# Sequence edits in a minibinder against a 2'-5' RNA ligase

The target was a 2'-5' RNA ligase from Planococcaceae.

Target sequence: MSRFRKKWPDNQIDEAVEPHITLKAQGGLTTDESWIEDVRKASKETERFEVIIGRTAFFGEEILYLQVESQGLKKLHERLVAVVEPTDEMIAQYFELDRFVPHLTLAKTSYGLSVRQLKEMAQLANEELEICRFKVESIRIYQENGSGAYRKYMDIPLGIQQN

Starting binder sequence: MISEDDKLIPAKDDFADQGAYLAQIEDELRSGRAPDPDAARARFARVLAEMQADEAESEARGRQPMIIVPARQSPRLFRAVVRLMRRFLRPQ

This is the structural model for those sequences.
């Protein structure tokens, strides 16, 4: 048994957690789905854009992530917040707009890892992961399934890129 | 048959974003960059309390929140990240 599996109470890392970049947090994304048509319209008006996945960094000592750089991602985030219209309290709670820091989380201490283990993982990531560039052509809505995991609910294409 | 792809993203990802804000406040206090340290400490305590209260309320209500992500467009990168995470969790 891996030495890391014994220390994580919810086993989410042990289940091959899918890496992801949150574009719009949950504030205002209500189950009545009143916001979906506005999001679809904003997506159709948004040109496809590049994302660069960079080197490791930390939020405090508690969260290890890969840096994400993209003007298009930040612009679409702001547009989605504008059309979803979450409350100011939700914007602050979910670190949106001026507090938005796009990132790809690798691990956190809340998974049961020590700060030393996170630093060891950061060293391995810096040695083995190359800087990556890819184009975002669609966005995906995930819905939490009541068991602590998200499932794909809907994909929405971004505008068609002209030649 | 139910797709297994939908079970791979943890529901608590949004608490990582709140944790990032707390970490930024703490860093500003530690480095002396906070223009008003007493206000910064008050913000830290308030955000932490709100985060804890929201987590408890969400669990009690059984909410099914939604998030929006870029659809996965780099399967090579995502596989490399998953392999790294699994190597860290499992010996190679």
């Amino acid at each position: 048994m891996s030495r890391f599996r014994k220390k994580w109470p919810d086993n989410q890392i042990d289940e091959a957690v899918e890496p992801h970049i949150t574009l719009k947090a949950q504030g205002g994304l209500t189950t009545d789905e009143s916001w979906i048509e506005d999001v679809r319209k904003a997506s159709k008006e948004t040109e496809r854009f590049e994302v660069i996945i960079g080197r490791t960094a930390f939020f405090g000592e508690e969260i290890l992530y890969l840096q994400v750089e993209s003007q298009g991602l930040k612009k679409l985030h702001e547009r989605l917040v504008a059309v979803v219209e979450p409350t100011d309290e939700m914007i602050a709670q979910y670190f949106e707009l001026d507090r938005f820091v796009p990132h790809l989380t690798l691990a956190k201490t809340s998974y049961g890892l020590s700060v030393r283990q996170l630093k060891e993982m950061a060293q391995l990531a810096n040695e083995e992961l190359e800087i990556c560039r890819f184009k975002v052509e669609s966005i995906r809505i995930y819905q939490e399934n009541g068991s602590g995991a998200y499932r794909k609910y809907m994909d929405i294409p971004l505008g068609i890129q002209q030649n | 048959m139910i797709s297994e792809d939908d079970k791979l993203i943890p529901a608590k990802d949004d608490f990582a974003d709140q944790g990032a804000y707390l970490a930024q406040i703490e860093d500003e206090l530690r480095s002396g960059r906070a223009p008003d340290p007493d206000a910064a400490r008050a913000r830290f305590a308030r955000v932490l309390a709100e985060m804890q209260a929201d987590e408890a309320e969400s669990e009690a209500r059984g909410r099914q929140p939604m998030i929006i992500v870029p659809a996965r467009q780099s399967p090579r990168l995502f596989r490399a990240v998953v392999r790294l995470m699994r190597r860290f969790l499992r010996p190679q």

All structures and binding outcomes described here were predicted by computation, and none was measured experimentally.

## R90S

The binder loop edit R90S was predicted to be tolerated. Arginine had formed a salt bridge with target D14, whereas serine found no lasting partner, suggesting that the bridge was dispensable. The starting design remained the baseline, the best design so far.

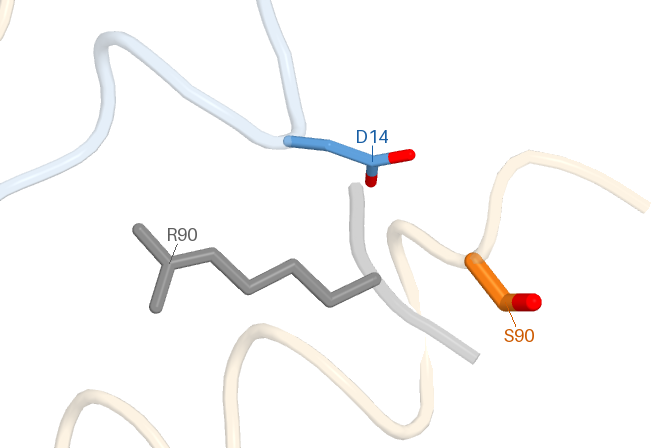
R90S near target D14, with the old binder overlaid on the new pose, the old side chain gray, the new one orange and the target blue. Here and below, any dashes link polar atoms that lie close in one sampled model; some don't hold up in repeat predictions, and the text doesn't count them.

## D6E

Lengthening an acidic loop residue through D6E was neutral in silico. Aspartate had grazed target R151, and glutamate held no steady contact. Salt bridges appeared elsewhere, from binder D13 to target K108 and binder R63 to target E144, but packing against E144 was lost. The edit was not kept.

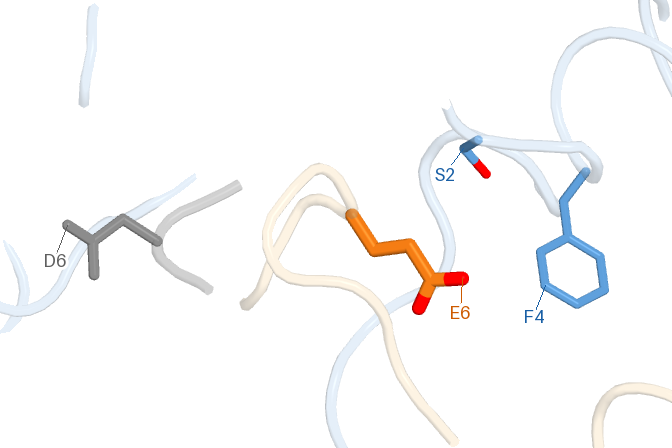
D6E with target S2 and F4, the old binder overlaid on the new pose.

## V69W

The V69W mutant underperformed the baseline in silico and was set aside. In the binder's strand, valine had rested against target I21, R140 and Y142 and formed a backbone hydrogen bond with R140. The mutant could not be placed reliably, perhaps because tryptophan was too bulky for this closely paired strand.

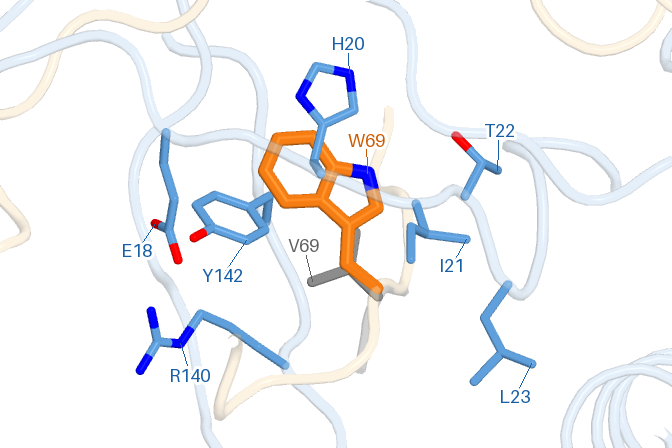
V69W among target residues including I21, R140 and Y142.

## F15I

F15I was predicted to be strongly advantageous, and this mutant became the baseline. The loop position itself explained little: phenylalanine had no stable target contact, and isoleucine only brushed target Q26. Elsewhere, binder A20 gained packing against target V101, and binder E55 packed against and hydrogen-bonded to target Y94. The smaller, β-branched side chain may have helped indirectly by changing how the loop settled.

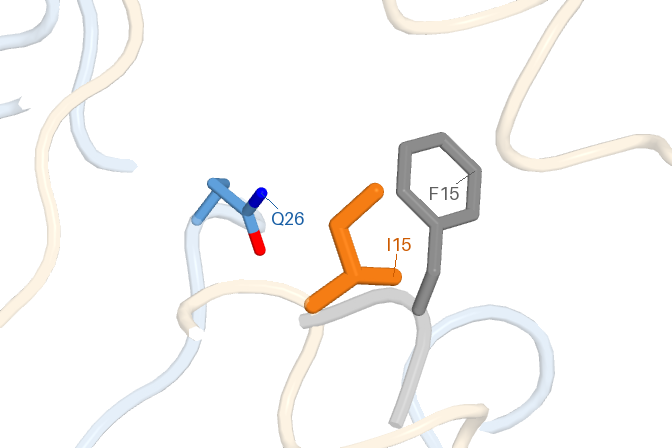
F15I beside target Q26.

## D14A and E26K

Together, the loop edits D14A and E26K were predicted to be severely damaging. Alanine at binder position 14 still lay against target Y150 but lost the aspartate's hydrogen bond to it. Reversing the charge at position 26 removed a salt bridge with target R99, and binder E55 also lost its hold on target Y94. These polar losses plausibly contributed, although the two edits could not be judged separately. Neither was retained.

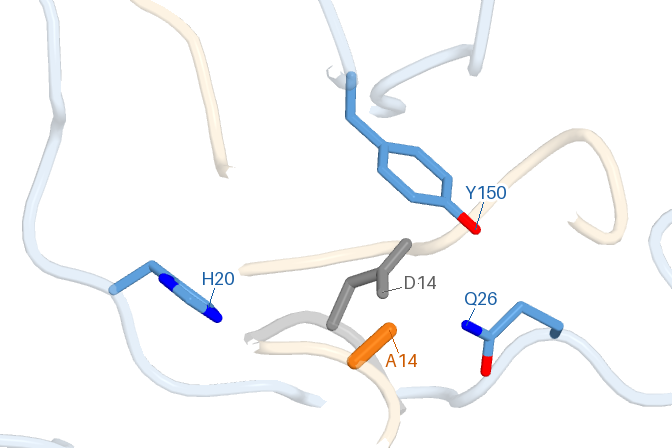
D14A with target H20, Q26 and Y150.

## Q64A and P65A

The mutant combining Q64A and P65A underperformed by a wide margin in silico and was dropped. In the loop leading into the binder's strand, Q64 had hydrogen-bonded to target Q143, while P65 had packed against target Q26 and E144 and bonded to the E144 backbone. No dependable pose emerged for the mutant. Losing the glutamine's amide, the proline's rigidity or both may have loosened the entry to the strand.

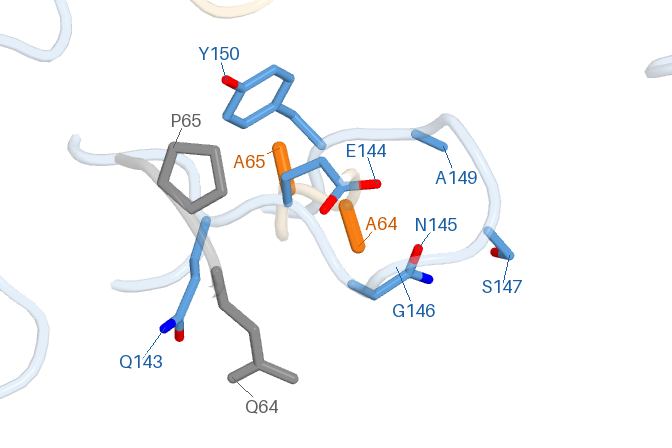
Q64A and P65A overlaid on the earlier pose, near target Q143, E144 and Y150.

## P91Y

Near the binder's C-terminus, P91Y was predicted to be tolerated, leaving the baseline unchanged. Proline had skimmed target R5, and tyrosine made similarly marginal contact with target R3 and Q117. The added ring apparently found nowhere to bury itself.

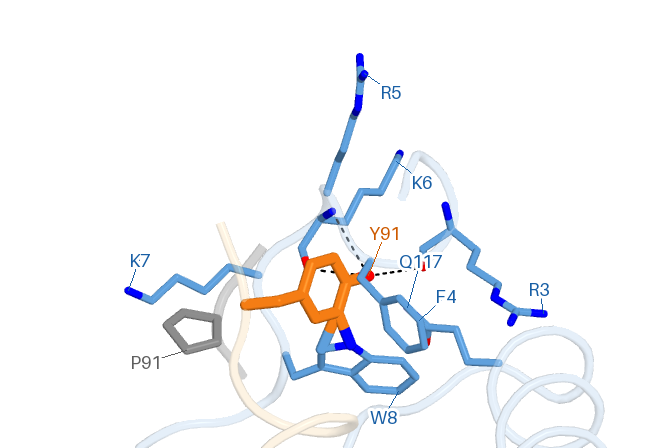
P91Y near target R3, R5 and Q117, with the old binder superposed on the new pose.

## A71Y

A71Y made no appreciable difference in silico and was not carried forward. Just beyond the binder's strand, alanine had touched target S138 and bonded to its backbone. Tyrosine kept that bond, added a backbone bond to target E137 and lay against target I139 and R140. Lost packing between binder I9 and target E18, and between binder S74 and target F134, may have offset these gains.

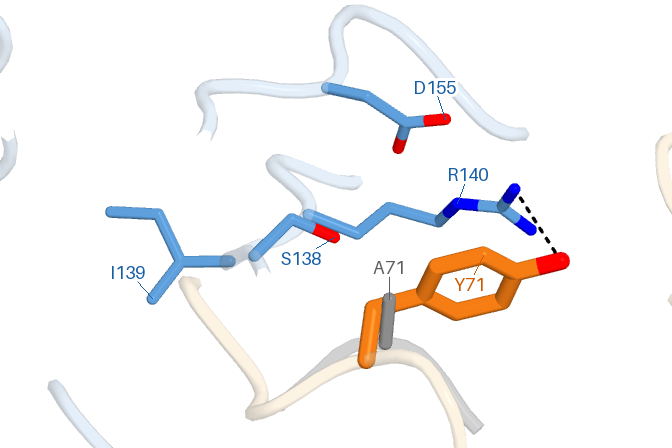
A71Y with target S138, I139, R140 and D155.

## K7Y and E55I

With K7Y and E55I, both in loops, the binder outperformed the baseline in silico. Lysine at position 7 had made only glancing contacts, whereas tyrosine packed against target A16 and E18. Isoleucine at position 55 gave up the glutamate's hydrogen bonds to target Q93 and Y94 but packed against both residues. Binder L48 also reached target F95, and binder R46 formed a salt bridge with target E62. Better burial of nonpolar surface was a plausible explanation, though neither edit was tested alone. Both entered the baseline.

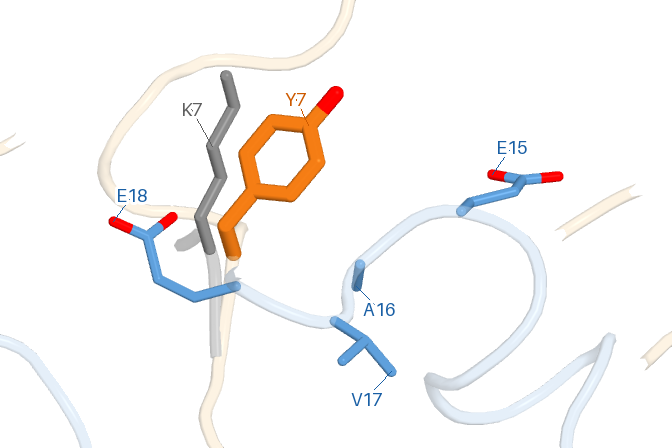
K7Y alongside target E15, A16, V17 and E18.

## I55L and A71L

The pair I55L and A71L was predicted to be tolerated but was not adopted. Leucine at binder position 55 retained contact with target Q93 and lost Y94. At position 71, leucine exchanged the alanine's contacts with target S138 and R140 for the hydrophobic target residues P19, L104 and F134. The two effects may have been small or may have cancelled.

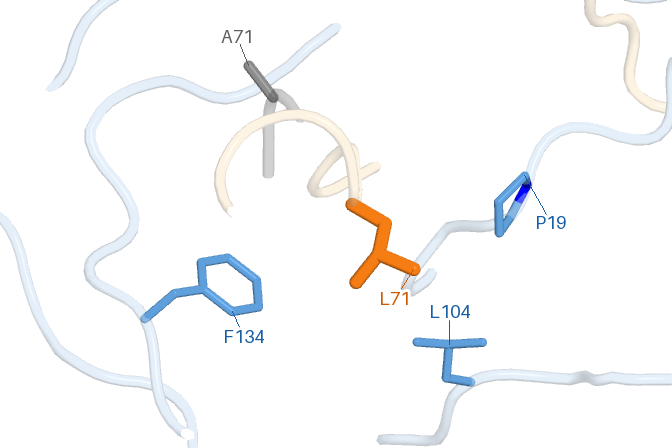
A71L with target P19, L104 and F134, the old binder overlaid on the new pose.

## D13K and M66Q

Combining D13K with M66Q was predicted to be advantageous, and both edits joined the baseline. At loop position 13, lysine kept the backbone hydrogen bond to target K108 and lay against target S110, giving up the aspartate's salt bridge with K108 and hydrogen bond to target Y111. In the strand, methionine had packed against target L29, W35, I141 and Q143. The more polar glutamine instead met target Q26 and Y150 and paired with the backbone of target Y142.

That backbone pairing had belonged to binder I67 in the starting design, suggesting that the strand had slipped by one residue. The benefit could not be assigned to either edit alone.

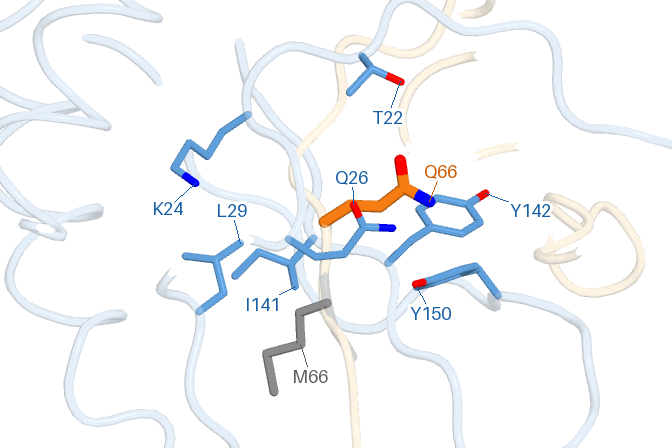
M66Q among target residues including Q26, L29, Y142 and Y150.

## V81F

In the binder's helix, V81F was predicted to be damaging and was rejected. Phenylalanine contacted target P19 and L106 just as valine had, so the local partners did not explain the result. Elsewhere, binder L8 lost contact with target E15, and binder R72 lost its salt bridge with target E18, although it also escaped the like charge of target R140. The larger ring may have displaced other parts of the binder.

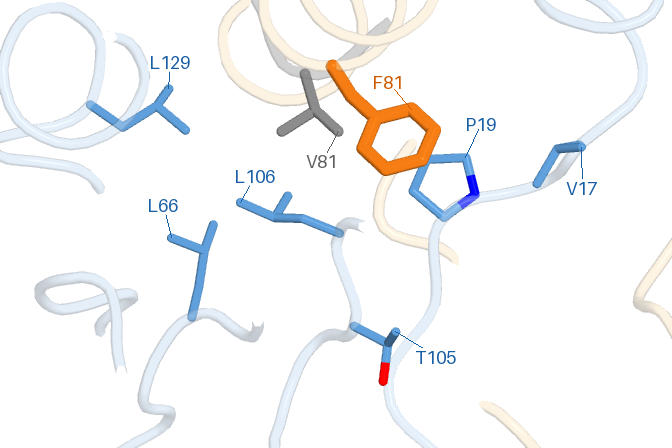
V81F among target residues including P19 and L106.

## D6R and K13Q

The mutant carrying D6R and K13Q underperformed in silico, so the baseline stood. Arginine at binder position 6 only grazed target E15 and A16, as aspartate had. Glutamine at position 13 kept the backbone bond to target K108 but shifted its packing from target S110 to K108 and Y111. Binder E4 also lost its salt bridge with target K152, and binder L8 and A16 lost packing. Either loop edit could have been responsible.

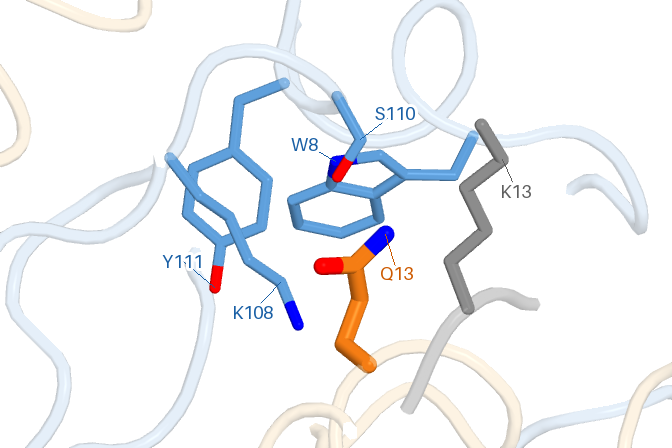
K13Q near target K108, S110 and Y111, with the old binder superposed on the new pose.

## R76Y

The helix edit R76Y performed on a par with the baseline in silico and was not kept. A salt bridge with target E130 gave way to a hydrogen bond to that residue's backbone and packing against target C132, apparently an even trade.

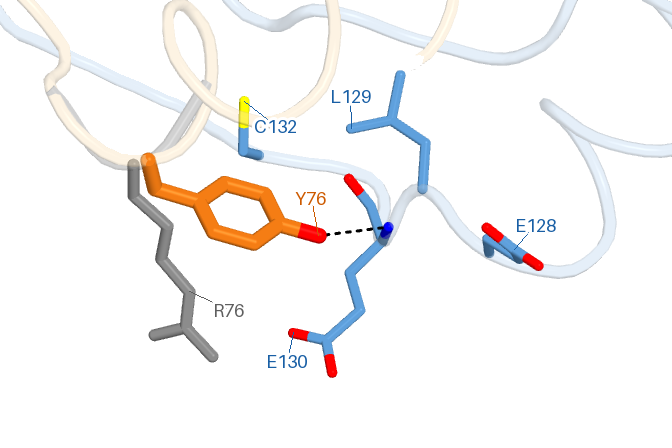
R76Y with target E128, L129, E130 and C132.

## E26L

E26L was predicted to be tolerated, and the baseline was retained. Leucine lost this loop position's salt bridge with target R99 and made only light contact with target F95 and R99. The bridge therefore seemed inessential, implying that the earlier damage from D14A and E26K arose from the edit at position 14, the introduced positive charge or both.

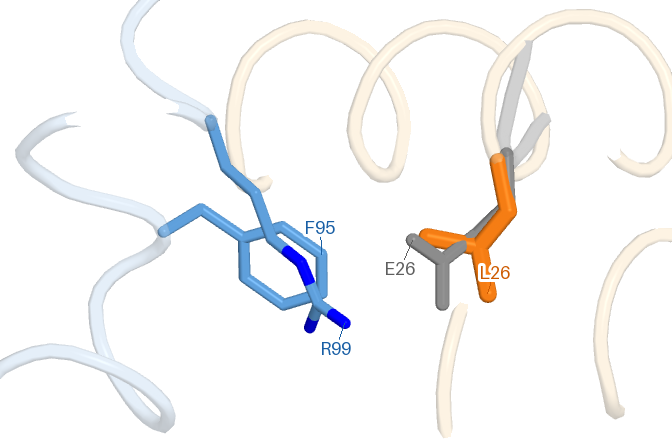
E26L beside target F95 and R99.

## K7Y, D13K, F15I, E55I and M66Q combined

The best design overall carried these five edits. It far outperformed the starting binder in silico, and its interface was modelled with confidence.

Final binder sequence: MISEDDYLIPAKKDIADQGAYLAQIEDELRSGRAPDPDAARARFARVLAEMQADIAESEARGRQPQIIVPARQSPRLFRAVVRLMRRFLRPQ

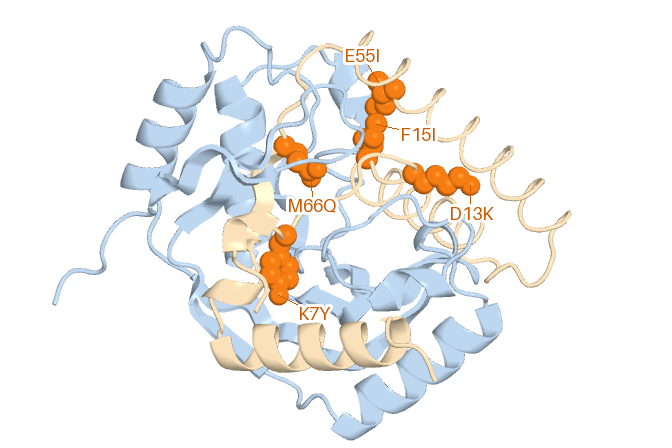
The final complex, with the target pale blue, the binder pale orange and the side chains changed from the start as orange spheres.

The predictions favored a binder strand at positions 66–70 whose backbone paired with target I21, L23, K24, R140 and Y142, with branched hydrophobic side chains at 67–69. Binder Q64 and P65 led into this strand. After it, the helix presented nonpolar L77, V81, L84, M85 and F88 to a target surface including P19, I53, L106, M121 and L124.

In the binder's loops, isoleucine at 15 had the clearest individual support and lay against target Y94 in the final model. Aromatic Y7 with aliphatic I55, and basic K13 with polar strand residue Q66, were supported only as pairs. Positions 26, 71, 76, 90 and 91 accepted some substitutions without gain. The predictions argued against bulky aromatics in place of V81 or V69, the latter tested only before the strand shifted. They also disfavored the combinations Q64A with P65A, D14A with E26K, and D6R with K13Q.